# Tuning a helical minibinder against a peroxiredoxin

The binder covers two neighboring patches on its target, a thioredoxin-dependent peroxiredoxin. One is a pair of strands and their connecting loop, which display methionine, aromatic and lysine side chains. The other is more polar and lies where a loop runs into a helix.

Target sequence: MPDTLTETGQTAPDFTLPRDDGAPVTLSAQRPAPVVLYFYPKDDTSGCTKEAIAFSGLLAEFEAAGARVFGISKDSLAKHGKFRSKHELSVPLLSDEDGDVCERYGVWVEKSMYGKRFMGIERATVLIDGTGRIARIWRKVKVPGHAEEVLEAVRAL

Starting binder, 67 residues: MSLLERVQFEVFLDYLMKRFYRRYRRLSERARRRIARRYFRRLRRILKNYDDADEMLRAIKRFIASL

Predicted complex (target, then binder):
């Protein structure tokens, strides 16, 4: 059966990914802290920049609630570093350039422009509780207000 | 060129040739593509700012309208 991100209550797929500003991150090593994974299409686009700034701006509040927050894309570590420096981001960024985490979370999807198909990351957020189970999934995320909504969900765990 | 850039180029080529049909109708497919590639060098930099297919399509149309 495929490992797709289809339902709350399932154990989140474990992974280890490189971080642009620190040691690699292993999901299971974060327990018992809740974890927010936000998947975004590409560094330094207008939407992804607004999202990263929003999560960075709330990072202290996520941490006060006991949660860890990670942004994930297929960009290289070098691109993450440039993105971080350009916008003074504090949210940790993980590179799935050489991994398959986006695929295993079901967010590496077929997209279409004018009937022509290509692959990309669908903007999505996964909240993982302190036992490593998926507590909530946001798909096809609209950036305005999203980071605040996720923080509210963390506080309600 | 990445798959996304290939898609962007093919969409751009199609819209460009429709918009300027009378100018380019007698050209070979190779010549049409050569013209489109020259313009695409600038367009691809513009498209790097977008992560949404609808926004990309609108940006392609605006670019063509400016020619």
């Amino acid at each position: 059966m495929p490992d797709t991100l289809t339902e709350t209550g399932q154990t989140a797929p474990d992974f280890t990914l490189p971080r642009d500003d620190g040691a690699p991150v292993t999901l299971s090593a974060q327990r018992p802290a809740p974890v927010v994974l936000y998947f975004y299409p590409k560094d330094d686009t207008s939407g992804c920049t607004k999202e990263a700034i929003a999560f960075s701006g709330l990072l202290a509040e996520f941490e006060a609630a006991g949660a860890r927050v990670f942004g994930i894309s297929k960009d290289s570590l070098a691109k993450h570093g440039k993105f971080r420096s350009k916008h003074e981001l504090s949210v940790p960024l993980l590179s799935d350039e050489d991994g398959d985490v986006c695929e295993r979370y079901g967010v590496w999807v077929e997209k279409s422009m004018y009937g022509k198909r290509f692959m990309g990351i669908e903007r999505a957020t996964v909240l993982i509780d302190g036992t490593g189970r998926i507590a909530r999934i946001w798909r096809k995320v609209k950036v305005p207000g999203h980071a605040e909504e996720v923080l509210e969900a963390v506080r309600a765990l | 060129m990445s798959l996304l850039e290939r898609v962007q180029f093919e969409v751009f080529l199609d819209y460009l040739m429709k918009r300027f049909y009378r100018r380019y109708r007698r050209l070979s497919e190779r010549a049409r593509r050569r013209i489109a590639r020259r313009y695409f060098r600038r367009l691809r930099r513009i498209l790097k700012n977008y992560d949404d297919a609808d926004e990309m399509l609108r940006a392609i149309k605006r670019f063509i309208a400016s020619l």

Each candidate makes one or more swaps in the working design, the best binder so far, and is judged against it. All structures and outcomes come from comparing computer predictions of the interface, not from measurement.

## 1. D51→W and A53→V

Together, D51→W and A53→V rank far lower than the start. The binder's loop residue D51 forms a salt bridge with target R123 and hydrogen bonds to target T45 and the C48 backbone, while binder A53 only grazes the strands. The variant has no reliable pose. Tryptophan cannot reproduce that polar network, a likely cause, although the valine may contribute.

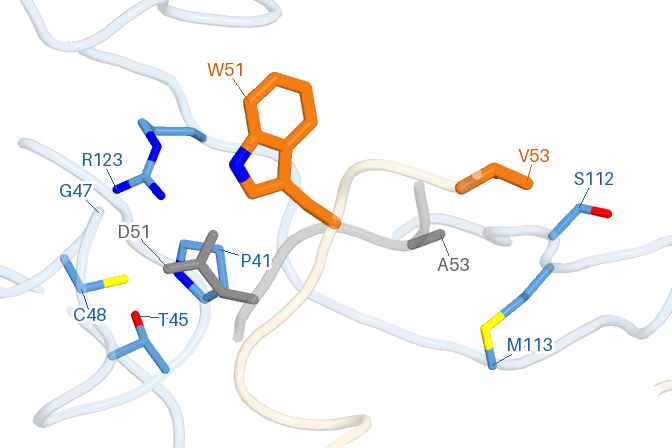
D51→W and A53→V are overlaid on the earlier pose, with old side chains gray, new ones orange, and target residues, including T45, C48, M113 and R123, blue. These views use one predicted model apiece and draw its polar contacts as dashes; the description keeps to bonds found in a majority of the models.

## 2. V7→A and I60→L

The pair V7→A and I60→L is strongly disfavored by the calculation. In binder helix 1, V7 rests against target M113, K116 and F118, whereas I60 in helix 3 just brushes target M113. The model cannot place the variant with confidence. Alanine may leave a hydrophobic gap, but the two effects cannot be separated.

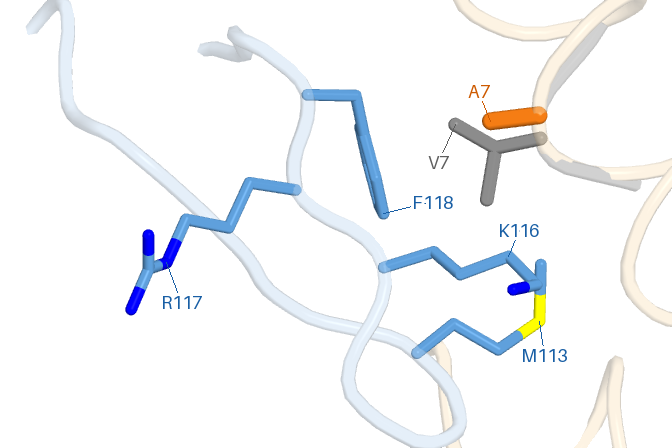
V7→A is overlaid on the earlier pose beside target M113, K116 and F118.

## 3. V7→F

Alone, V7→F scores far below the working design. Valine's contacts with target M113, K116 and F118 give way to an uncertain pose. Phenylalanine is also hydrophobic, so the likely problem is fit: a ring needs more room than this site seems to offer.

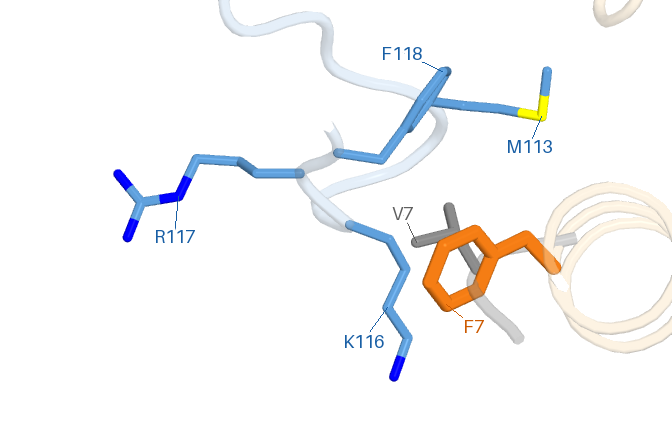
V7→F appears with target M113, K116 and F118.

## 4. E10→D and Y50→E

Combining E10→D with Y50→E is expected to hurt. Binder E10 lies along target K116, and the binder's loop residue Y50 only skims target T45. No dependable pose emerges. Aspartate keeps the charge but is shorter and less suited to a helix, while glutamate adds a negative charge beside binder D51. Either could matter.

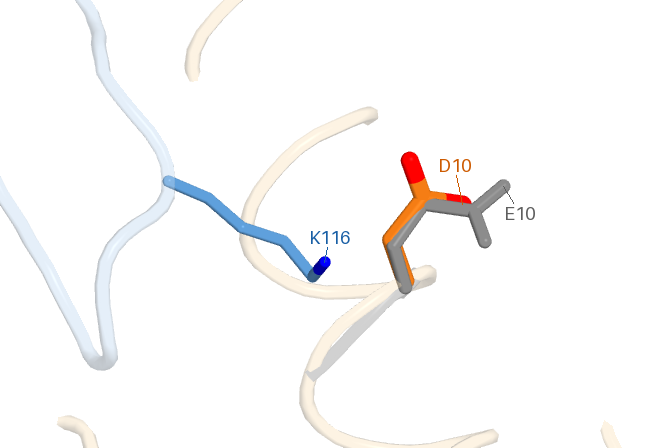
E10→D is overlaid on the earlier pose next to target K116.

## 5. I60→R

With I60→R, the design is far less likely to bind, by the model, and its placement is uncertain. The slight contact between binder I60 and target M113 hardly explains so large an effect. A long, charged side chain may disturb the hydrophobic packing around helix 3.

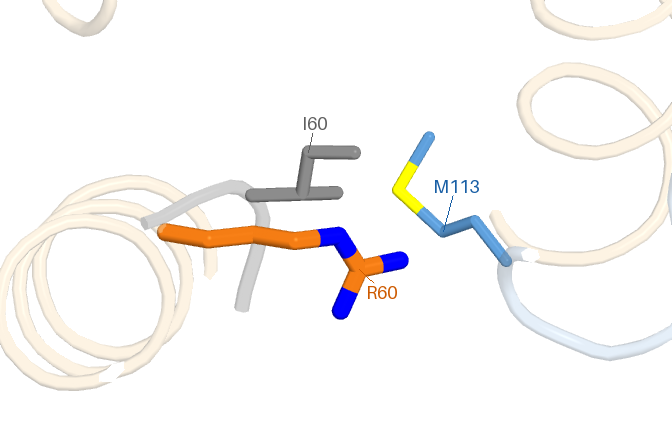
I60→R is overlaid on the earlier pose near target M113.

## 6. V11→K

V11→K ranks far lower. Binder V11 sits in helix 1 among target M113, Y114 and K116, and the lysine variant finds no convincing pose. The swap probably puts a charge into a nonpolar contact, close to a target lysine that would repel it.

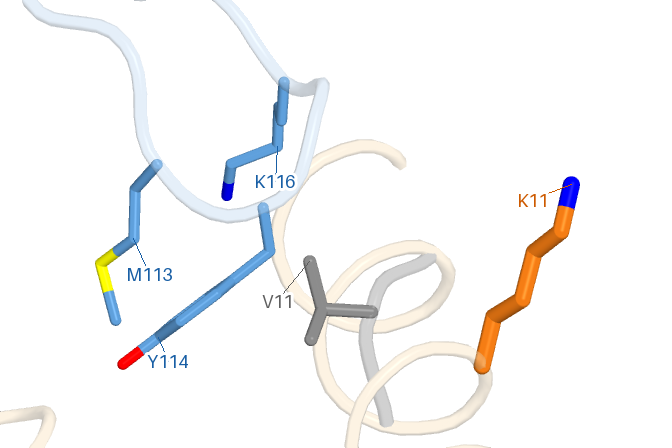
V11→K is shown among target M113, Y114 and K116.

## 7. A53→F

The calculation disfavors A53→F. From binder helix 3, alanine only just reaches target S112, M113 and F118. A larger residue could in principle extend those contacts, but the model gives no trustworthy arrangement, suggesting that the ring is too bulky here.

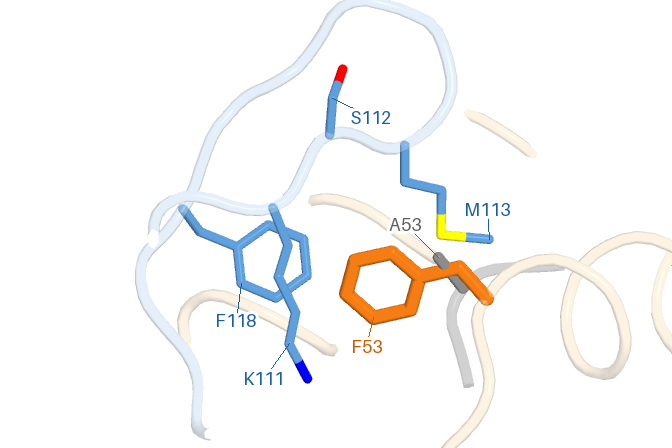
A53→F is shown near target K111, S112, M113 and F118.

## 8. L3→F and K18→A

A candidate carrying L3→F and K18→A scores far below the working design. Toward opposite ends of binder helix 1, L3 leans on target F118 and K18 hydrogen bonds to target Y114. Alanine cannot make that bond, and phenylalanine may crowd its neighbor. With both changed and the pose unresolved, the cause stays open.

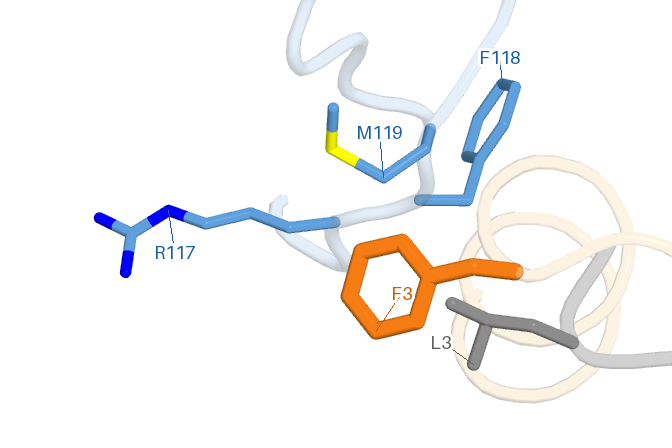
L3→F is overlaid on the earlier pose beside target R117, F118 and M119.

## 9. Y15→L and K18→R

Y15→L with K18→R is expected to hurt greatly. Both original binder residues engage target Y114, the tyrosine through packing and the lysine through a hydrogen bond. The new contacts cannot be read reliably. Changing both partners of one ring may loosen its hold, but neither swap can be blamed individually.

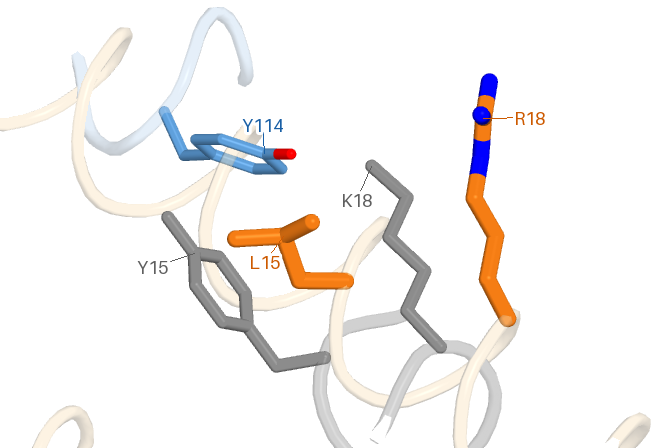
Y15→L and K18→R are overlaid on the earlier pose around target Y114.

## 10. A53→P

A53→P ranks higher and enters the working design. Where alanine made only glancing contacts, proline settles against target K111 and F118. Its compact ring plausibly fills a space that phenylalanine overfills. The position is also at the beginning of binder helix 3, where proline's restricted backbone is generally well tolerated.

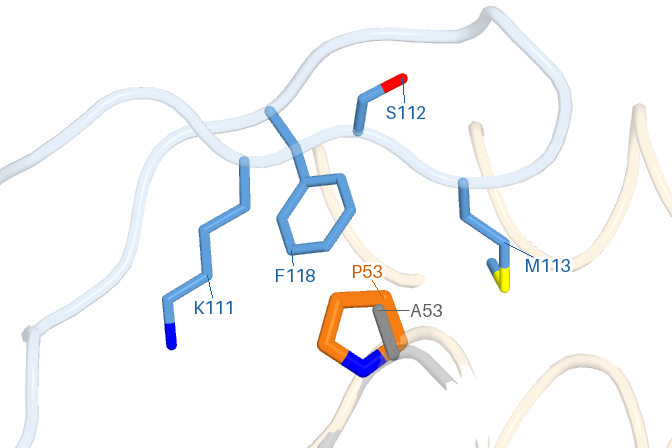
A53→P is shown near target K111, S112, M113 and F118.

## 11. N49→Q

N49→Q scores below the new working design. In binder helix 2, both residues make the same backbone-to-backbone hydrogen bond with target S46. The contacts therefore do not explain the drop, and asparagine stays.

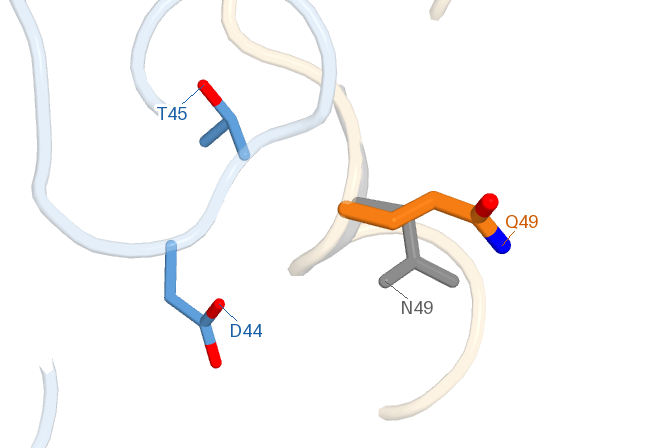
N49→Q appears beside target D44 and T45.

## 12. Q8→Y

Q8→Y is disfavored by the calculation. Tyrosine in helix 1 touches target M113 as glutamine does, but binder L57 loses its own contact with that methionine. The larger ring may keep helix 3 from sharing the site, so a swap can carry a cost beyond its own position.

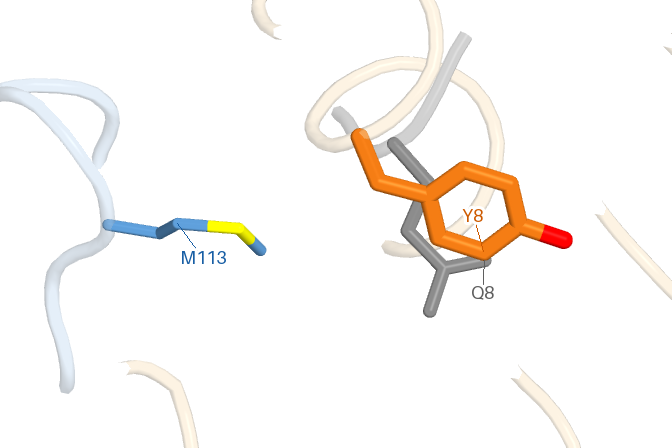
Q8→Y is shown with target M113.

## 13. V11→D

V11→D makes binding far less likely, by the model. In the working design, this valine nestles against target Y114 and K116; with aspartate, the complex is poorly defined. Any attraction to the lysine is probably outweighed by the cost of burying a charge and losing nonpolar contact.

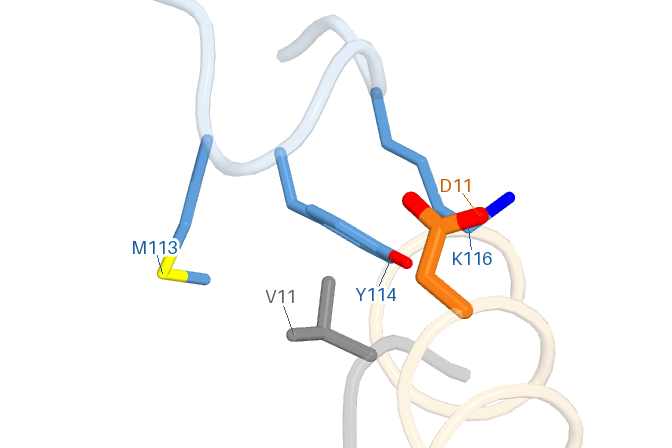
V11→D is overlaid on the earlier pose among target M113, Y114 and K116.

## 14. V11→E

V11→E also ranks far lower. Glutamate reaches farther than aspartate and suits a helix better, yet no credible pose replaces valine's packing against target Y114 and K116. Since lysine, aspartate and glutamate all fare badly, the position appears to need a nonpolar side chain.

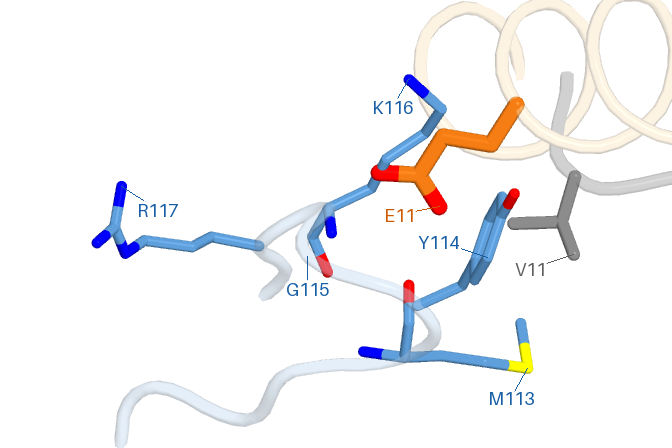
V11→E is overlaid on the earlier pose near target M113, Y114 and K116.

## 15. E10→P

The calculation strongly disfavors E10→P. Binder E10 lies against target K116, and the proline variant cannot be placed reliably. Unlike position 53, this site is well inside a helix, where proline interrupts backbone hydrogen bonding and probably distorts the main contact surface.

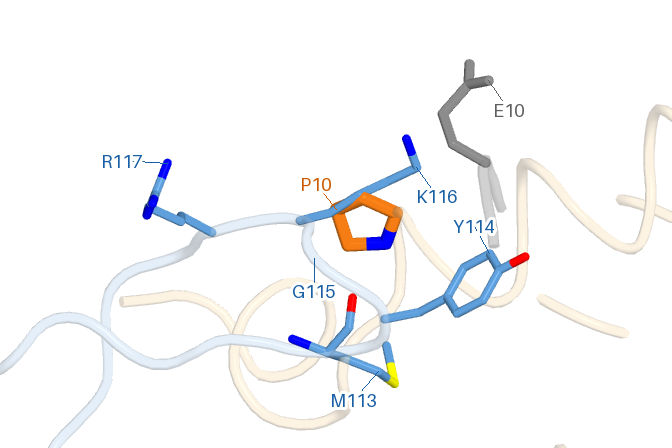
E10→P is overlaid on the earlier pose beside target Y114, G115 and K116.

## 16. L3→E and D14→E

Together, L3→E and D14→E score far above the working design, and both are kept. Binder E3 retains leucine's contact with target F118 and adds a hydrogen bond to the backbone of target M119. At binder position 14, packing and a hydrogen bond with target Y114 are exchanged for a salt bridge with target K116.

Glutamate seems suited to both sites because its methylene groups provide reach and packing surface while its carboxylate finds a polar partner. How the gain divides between the swaps is unknown.

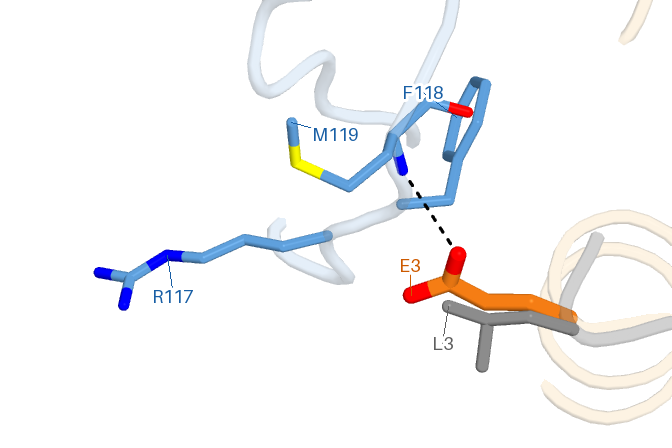
L3→E appears with target R117, F118 and M119.

## 17. E3→Y and V7→Y

The combination of E3→Y and V7→Y is expected to hurt severely, and it leaves the pose in doubt. It removes the carboxylate that bonds to the target M119 backbone and the valine seated against target M113, K116 and F118. Crowding at binder position 7 would agree with the V7→F result, though either swap may contribute.

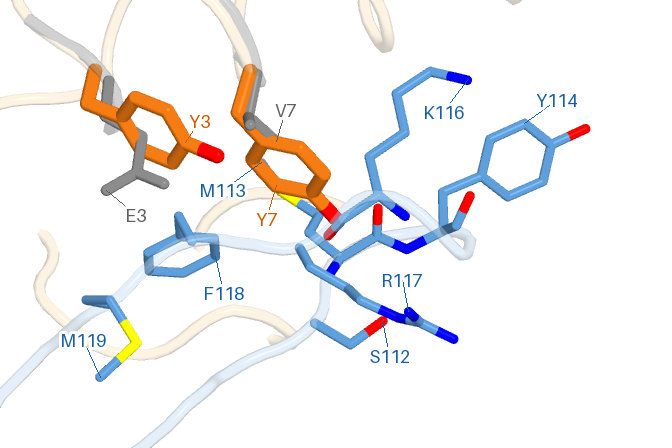
E3→Y and V7→Y are overlaid on the earlier pose near target M113, K116, F118 and M119.

## 18. Y15→L

On its own, Y15→L is favored by the calculation and is carried forward. Leucine keeps the contact with target Y114. Elsewhere, binder L57 now reaches that tyrosine, while binder V7 loses contact with target M113. The smaller side chain may let the helices settle differently around the target loop.

The same swap belongs to the much lower-ranked candidate 9. The difference could reflect K18→R there, or the swaps adopted since.

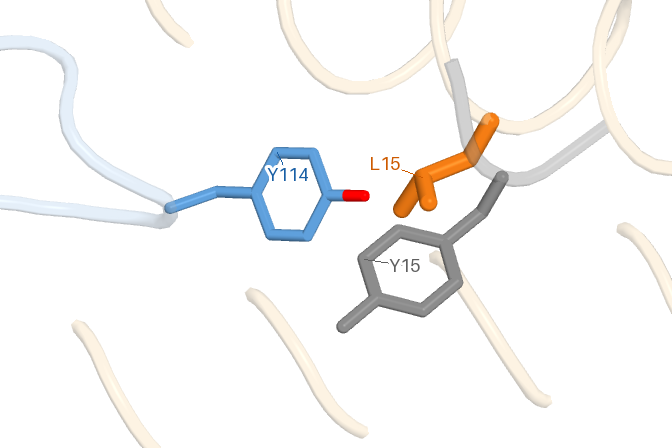
Y15→L is shown beside target Y114.

## What the predictions favor

Candidate 18 is the best design overall. It carries L3→E, D14→E, Y15→L and A53→P, ranks far above the start, and has a confidently predicted interface.

Final sequence: MSELERVQFEVFLELLMKRFYRRYRRLSERARRRIARRYFRRLRRILKNYDDPDEMLRAIKRFIASL

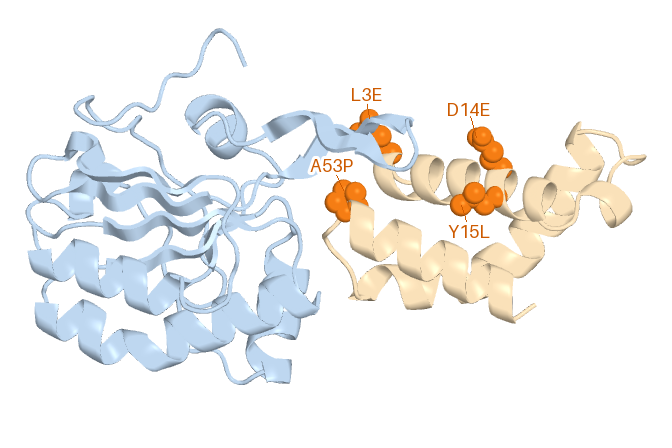
The final complex shows the target in pale blue and the binder in pale orange, with side chains that differ from the start as orange spheres.

The predictions favor a closely fitted, largely nonpolar surface over target M113, Y114 and F118. Binder V7 and V11 form its center, flanked by L4, Q8 and L15 in helix 1. From helix 3, binder M56, L57 and I60 gather around target M113, and a compact proline at position 53 meets target K111 and F118.

Around that core, the model prefers acidic side chains with suitable partners. Binder E3 bonds to the target M119 backbone, while binder E10 lies along target K116 and binder E14 forms a salt bridge with it. On the polar patch, binder D51 engages target T45 and R123, and the backbone of binder N49 pairs with that of target S46.

The predictions argue against charge at binder position 11, arginine at 60, aromatic rings at 7, 8 or 53, glutamine at 49, and proline at 10 within helix 1. Shrinking V7 or replacing D51 with tryptophan also looks unfavorable, although that evidence comes only from paired swaps.